# Replacements in a nanobody designed against glycine cleavage system H protein

The target was bacterial glycine cleavage system H protein.

Target sequence: MTTYYSEDHEWITVEGDTATLGITKHAADQLGEVVFIEQQDSGEEFEKGGEIGVIESVKAASEIYAPLDGEITEVNEDLADNPSALNEDPEGAAWIYKIKLSDSSQLEDLMDLDGYKALIG

Starting nanobody, numbered sequentially along the chain: EVQLVESGGGVVQPGRSLRLSCAASGFTFRLSFMHWVRQAPGKGLEWIGNILPRGITNYNPSLKSLVTISRDDSTNTLYLQMNSLRAEDTAIYYCARARTILGTGSYYLDYWGKGTLVTVSS

Structure prediction before any mutation:
């Protein structure tokens, strides 16, 4: 298992051709209290850089962007009823999607943890 | 390919109403943050307002009483309703898609339509 990070503050933990995706703790802290998340359904395909969801907090709303191409295989259904889980454990229990990767070479464009720490500084 | 095509512009008398449309394609419209911006002749860009995926709208306070932004996610169409038009509302009207960063309400407009001209004239 290897975890990668995007410039849009997503994490992706990869095992083979499947992965789990969510937002980083930094993103959750920047958002503040999350009150709503809009998620796509299983079976939806997406392209790198495209919108795959929306997170709304008391102060702001932001799109969730795809860090690479793929297909949603599982949606964390608990988040719709308990969006504040994104503040409590964004890199663990509040994973947003499980996905199937279309092109694992796209991982080369993402950061490891040290690179991400340098980005958020 | 992201495309935004505005329509509905033309010549309209002062005091009348007009509805502009923006047809969107090439992205997931229902998840997008969409904006209207206008540019009067010889002036800079003026932000009109936006609409979020759940239909939440925000408006330029100086225009709030004159405009309504809406969206139809089933047809991927953004709308601008303008009422009580005045000569100073003569402008090219653009729709644009926002990209938000860090979830802070900060954004930039990454794709723009070509605009539709509205002329308010007696």
């Amino acid at each position: 298992m290897t975890t990668y990070y995007s410039e849009d503050h997503e994490w992706i933990t990869v095992e083979g051709d499947t992965a789990t995706l969510g937002i980083t703790k930094h993103a959750a802290d920047q958002l503040g209290e999350v009150v709503f998340i809009e998620q796509q359904d299983s079976g939806e395909e997406f392209e790198k850089g495209g919108e795959i969801g929306v997170i709304e907090s008391v102060k702001a709303a932001s799109e969730i962007y795809a860090p690479l191409d793929g297909e949603i295989t599982e949606v964390n259904e608990d988040l719709a009823d308990n969006p504040s889980a994104l503040n409590e454990d964004p890199e663990g229990a509040a994973w947003i999607y499980k996905i199937k990767l279309s092109d694992s070479s796209q991982l080369e464009d993402l950061m490891d943890l040290d690179g991400y720490k340098a980005l958020i500084g | 390919e992201v495309q935004l095509v505005e329509s509905g512009g033309g010549v309209v008398q002062p005091g009348r109403s007009l509805r502009l449309s923006c047809a969107a394609s090439g992205f997931t419209f229902r998840l997008s943050f969409m904006h209207w911006v206008r540019q009067a002749p010889g002036k800079g860009l003026e932000w009109i307002g936006n609409i979020l995926p759940r239909g939440i709208t925000n408006y330029n306070p100086s225009l709030k009483s004159l405009v309504t932004i809406s969206r139809d996610d089933s047809t991927n169409t953004l709308y601008l309703q303008m009422n009580s038009l005045r000569a100073e509302d003569t402008a090219i009207y653009y729709c644009a898609r926002a990209r938000t960063i860090l979830g802070t309400g900060s954004y930039y407009l990454d794709y723009w339509g070509k605009g539709t001209l509205v002329t308010v004239s007696s």

All structures and effects on binding came from a model's prediction and assessment of the interface, not from measurement.

## F27Y and F33P

In the binder's CDR1, Phe27 grazed target Glu51, while Phe33 lay against target Val54, Ala61, Ser62 and Glu63. Predicted binding was weaker after both replacements, and no reliable pose emerged. Proline may have removed useful packing and strained the backbone, although its effect was not isolated.

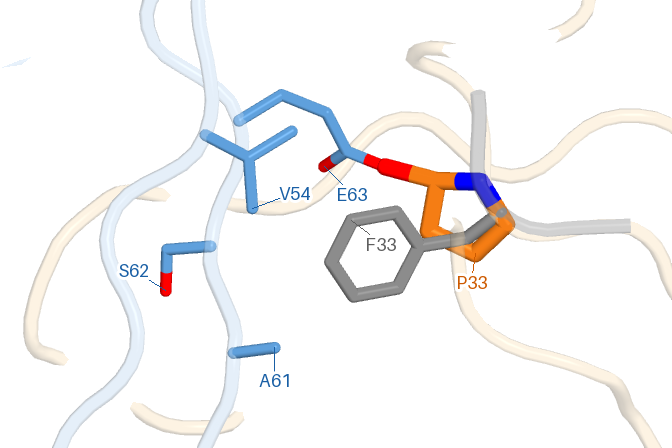
F33P near target Val54 and Ala61, with the old side chain gray, the new one orange and target residues blue. Here and below, any dashes link polar atoms that lie close in one sampled model; only those that persist from model to model count as bonds in the text.

## L31W and R54D

Binder Leu31 in CDR1 nestled among target Glu38, Gln40 and Glu51 through Val54. Arg54 in CDR2 touched target Phe36 and formed a salt bridge with Glu56. The pair was predicted to destabilize the complex, leaving its geometry uncertain. Crowding by tryptophan or repulsion between aspartate and Glu56 could have been responsible.

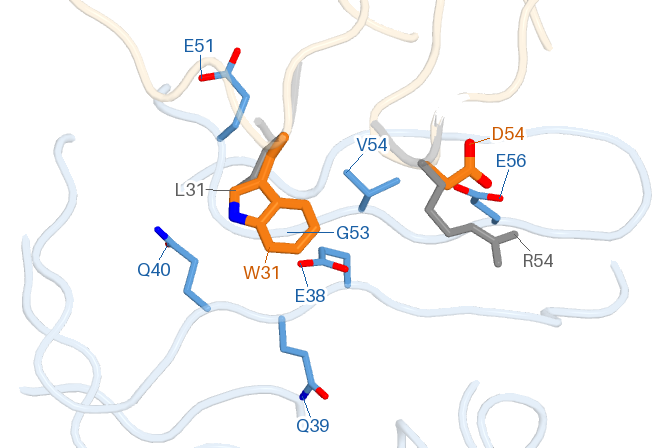
L31W and R54D laid onto the parent's pose, near target Glu38, Val54 and Glu56.

## F33W

This variant enlarged only the binder ring that covered target Val54 and Ala61 through Glu63. It was less likely to bind, by the model, and could not be placed with confidence. Aromatic character alone seemed insufficient, perhaps because the site suited a smaller ring.

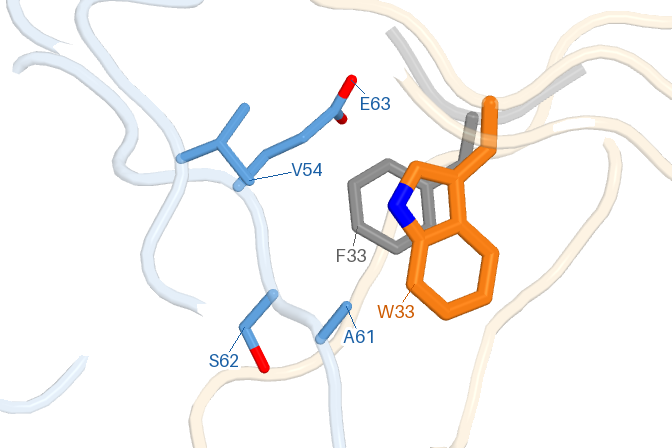
F33W beside target Val54, Ala61, Ser62 and Glu63.

## F27K and R97V

Both binder positions faced target Glu51: Phe27 brushed it, and Arg97 in CDR3 formed a salt bridge with it. The replacements were predicted to be harmful. No dependable pose resulted, but the added lysine apparently could not make up for losing the ring and the arginine.

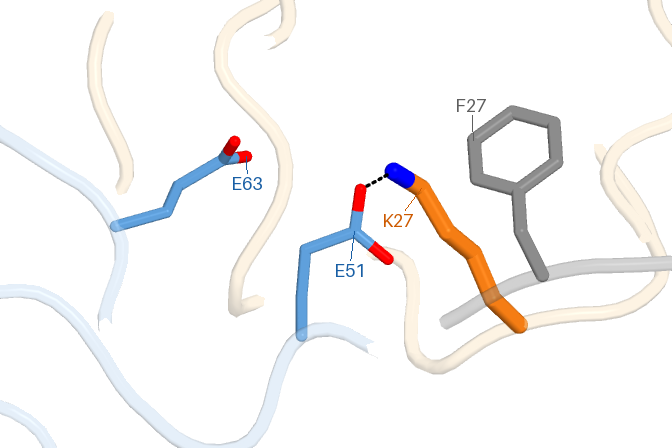
F27K near target Glu51 and Glu63.

## T100G and L102Y

In the binder's CDR3, Thr100 hydrogen-bonded to target Ser62 and Glu63, and through its backbone to Glu63 and Tyr65. Leu102 rested on target His9. Predicted binding weakened, and the new contacts were unresolved. Glycine may have loosened the loop while removing the threonine hydroxyl, or tyrosine may have been too large.

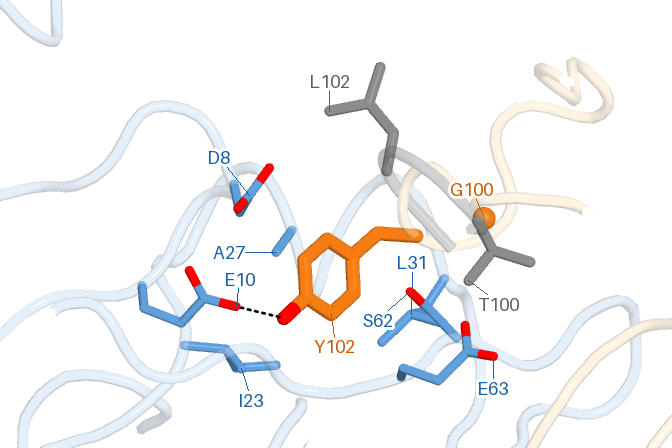
T100G and L102Y near target Ala27, Ser62 and Glu63.

## T100E and G105N

Glutamate replaced the binder's hydrogen-bonding Thr100, and asparagine replaced Gly105, which skimmed target Ala60. The model rated this variant less likely to bind and gave no trustworthy pose. A negative charge next to target Glu63 was one plausible cause.

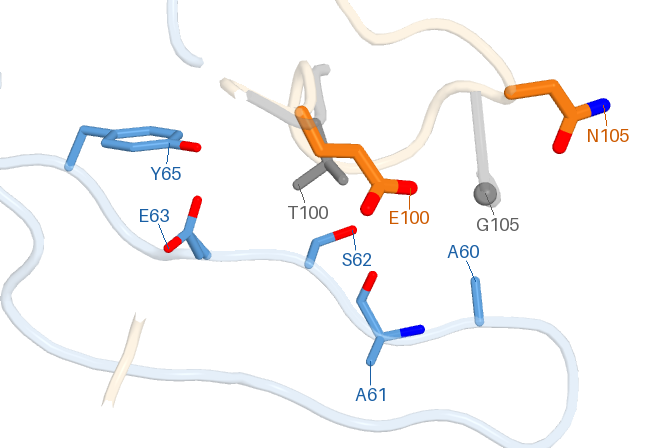
T100E and G105N near target Ala60 and Glu63.

## F33Y and R54S

Binder Phe33, over target Val54 and Ala61, gained a hydroxyl, while Arg54, the partner of target Phe36 and Glu56, became serine. The combination was predicted to destabilize the complex, and its placement was uncertain. The hydroxyl may have been hard to bury, or serine too short to reach arginine's partners.

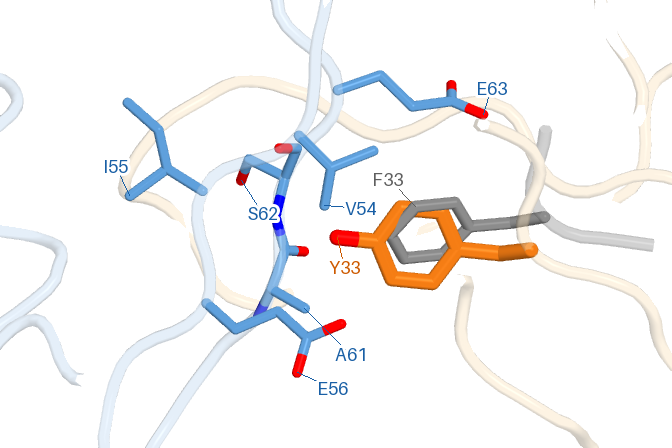
F33Y near target Val54, Glu56 and Ala61.

## T100W and G103M

Binder Thr100 sat against the target strand carrying Ser62 and Glu63, and Gly103 lightly touched target Gln30, Leu31, Ala60 and Ser62. Enlarging both gave weaker predicted binding, without a credible pose. Tryptophan may have pushed the loop away from that strand.

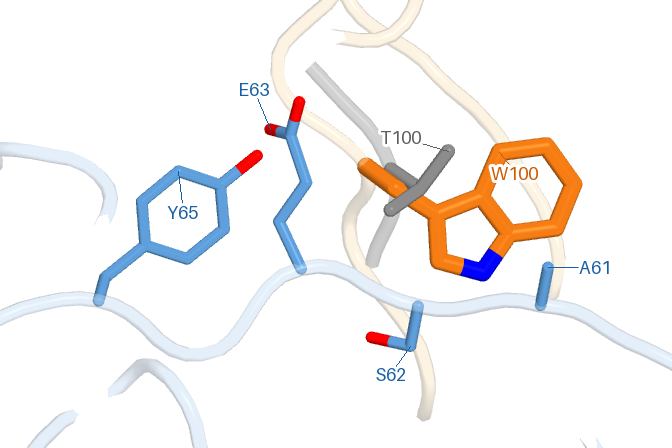
T100W beside target Ser62, Glu63 and Tyr65.

## L102I

Binder Leu102, whose packing partner was target His9, was exchanged for its isomer. Predicted binding was stronger, and the variant succeeded the starting design as the parent sequence.

Ile102 retained His9 and also reached target Ala27, Leu31 and Ser62, suggesting that branching nearer the backbone fitted this partly nonpolar patch better. Elsewhere, binder Arg30 gained a salt bridge to target Glu44, and Thr100 traded some hydrogen bonding with target Glu63 for a bond to Tyr65.

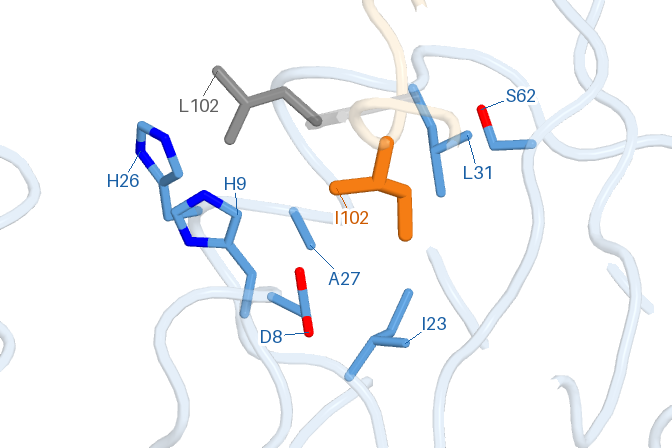
L102I among target His9, Ala27, Leu31 and Ser62.

## L52R and G103V

Binder Leu52 in CDR2 only grazed target Ala61, while Gly103 now made a backbone hydrogen bond to target Ser62. The replacements were predicted to stabilize the complex, and both were carried forward.

Arg52 lay against Ala61 and formed a salt bridge with target Glu56. Val103 met target His9, Ala27 and Gln30. Binder Thr100 regained its backbone bond to target Glu63, while the recently acquired links to Glu44 and Tyr65 disappeared. Charge pairing, added packing against the target helix, or both could explain the gain.

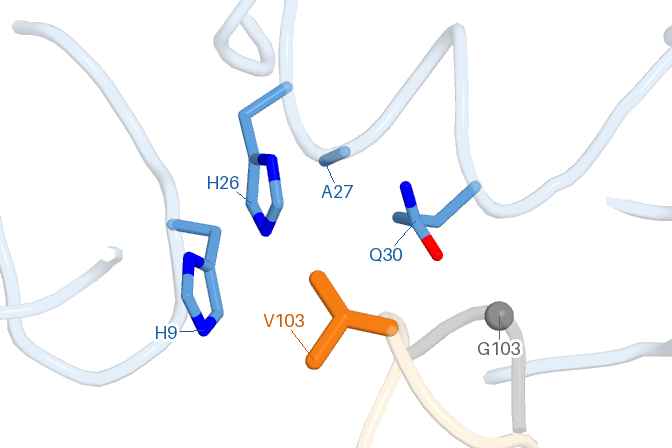
G103V near target His9, Ala27 and Gln30, with the old binder laid onto the new pose.

## R54Q and L109F

Binder Arg54 still engaged target Phe36 and Glu56, whereas Leu109 in CDR3 had no consistent target contact. This pair was predicted to be harmful. Gln54 kept Phe36 and exchanged the salt bridge for a hydrogen bond to target Glu38, and Phe109 stayed off the interface. Either the lost charge or an indirect effect on CDR3 may have mattered.

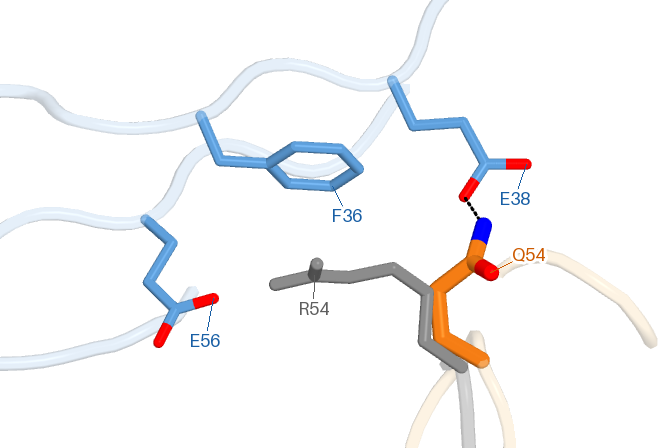
R54Q near target Phe36, Glu38 and Glu56.

## R30K

Arg30 in the binder's CDR1 formed a salt bridge with target Glu38. Lysine left predicted binding about the same and was not adopted. Lys30 merely brushed target Gln40, so the salt bridge probably contributed little.

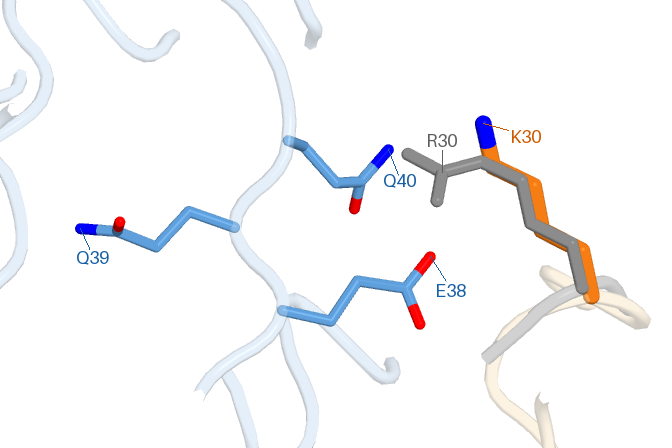
R30K near target Glu38 and Gln40.

## P53S and R54Q

In the binder's CDR2, Pro53 rested on target Val54, and Arg54 contacted target Phe36 and Glu56. Replacing both was predicted to be harmless but offered no clear gain, so the parent sequence stayed.

Both new residues hydrogen-bonded to target Glu38, Gln54 retained Phe36, and binder Ile102 picked up target Ile55. These contacts may have offset the lost salt bridge.

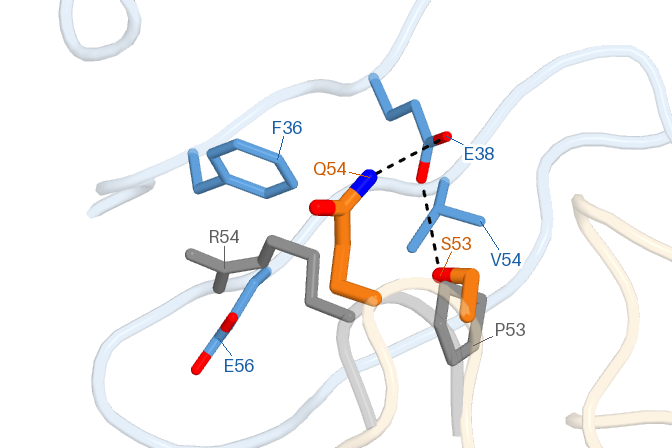
P53S and R54Q near target Phe36, Glu38 and Val54.

## R54I and T100M

Nonpolar side chains replaced binder Arg54, paired with target Glu56, and Thr100, bonded to target Glu63 and Tyr65. Predicted binding was far weaker, with no reliable pose. Since Arg54 had been replaceable in one setting and every variant lacking Thr100 had fared poorly, threonine seemed the costlier loss, although it was never replaced alone.

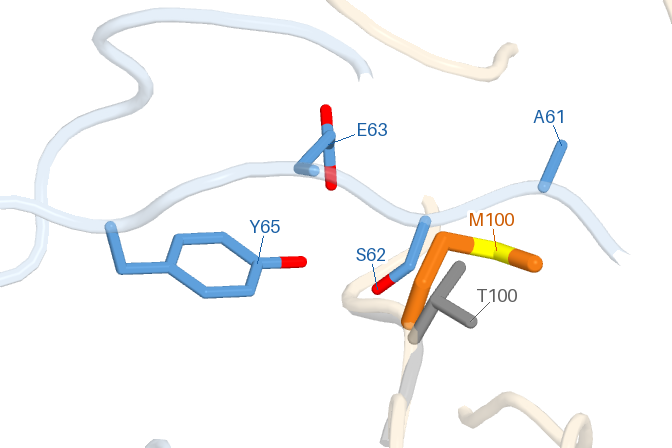
T100M beside target Ser62, Glu63 and Tyr65.

## P53S and N58D

Serine again replaced binder Pro53, which touched target Val54, and aspartate replaced Asn58, a CDR2 residue without a lasting target contact. The variant was more likely to bind, by the model, and became the parent sequence.

Ser53 only skimmed target Glu38 and Val54, Asp58 made no stable contact, and binder Arg52 lost its salt bridge to target Glu56. The contacts did not explain the improvement.

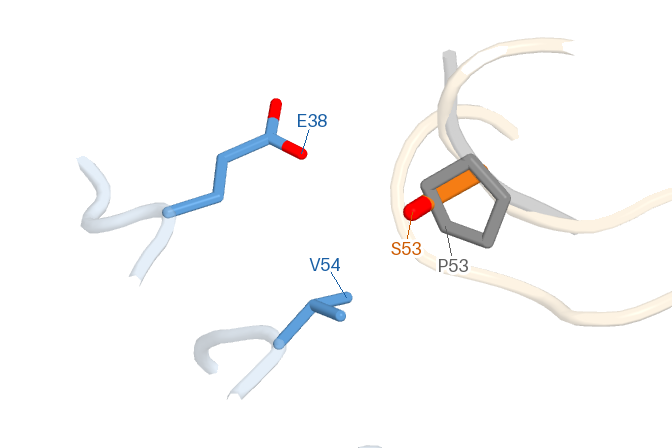
P53S near target Glu38 and Val54.

## L31W

Binder Leu31, seated among target Glu38, Gln40 and Glu51 through Val54, was this time replaced alone. Tryptophan was predicted to destabilize the complex greatly. Yet it kept those neighbors and added target Gln39, while binder Arg30 gained a salt bridge to target Glu44. The contacts gave no clear cause, though the large ring may have fitted poorly.

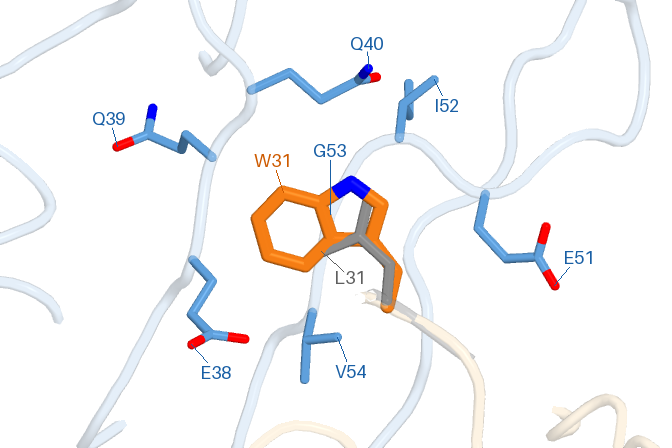
L31W among target Glu38, Gln39, Gln40 and Val54.

## R97E and I102L

Binder Arg97 paired with target Glu51, and Ile102 lay against target His9, Ala27, Leu31 and Ser62. Reversing the charge and restoring leucine made predicted binding much weaker.

Glu97 sat close to target Glu51 and Glu63, probably turning attraction into repulsion. Leu102 touched target Ile23, Ala27 and Leu31 but lost His9 and Ser62, and may have added to the cost.

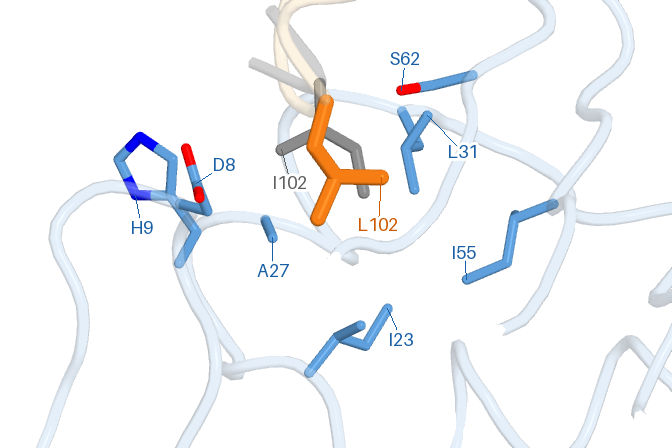
I102L near target His9, Ile23, Ala27 and Leu31.

## The design with L52R, P53S, N58D, L102I and G103V

Best sequence overall: EVQLVESGGGVVQPGRSLRLSCAASGFTFRLSFMHWVRQAPGKGLEWIGNIRSRGITDYNPSLKSLVTISRDDSTNTLYLQMNSLRAEDTAIYYCARARTIIVTGSYYLDYWGKGTLVTVSS

Its predicted binding was far stronger than that of the starting nanobody, and its interface was modelled with confidence.

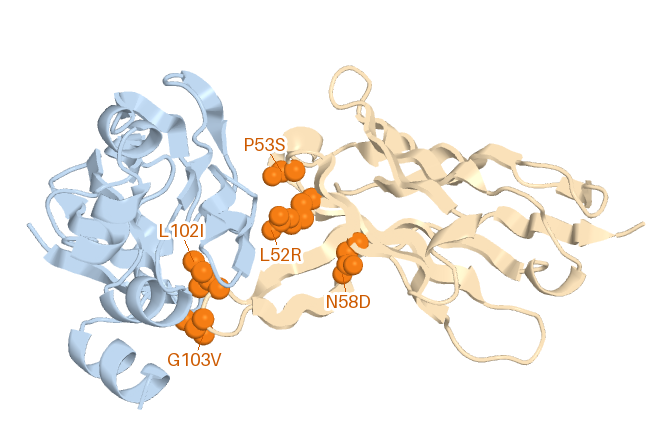
The final complex, with the target pale blue, the binder pale orange and side chains that differ from the start as orange spheres.

The predictions favored closely fitting nonpolar side chains on the binder. Leu31 and Phe33 covered the target strands around Val54, while the branched Ile102 and Val103 met target His9 and the helix carrying Ala27. Small, polar Thr100 appeared to hold CDR3 along target Ser62 to Tyr65.

Positive charge generally suited this acidic surface, notably binder Arg97 opposite target Glu51. Binder Arg99 paired with target Asp8 but was never varied. Binder positions 30 and 54 allowed some latitude, and Arg52, Ser53, Asp58 and Val103 were favored only as members of pairs.

The predictions argued most directly against tryptophan at binder position 31 or 33. On the evidence of paired replacements, they also disfavored removing Thr100 and placing acidic side chains next to the target's glutamates.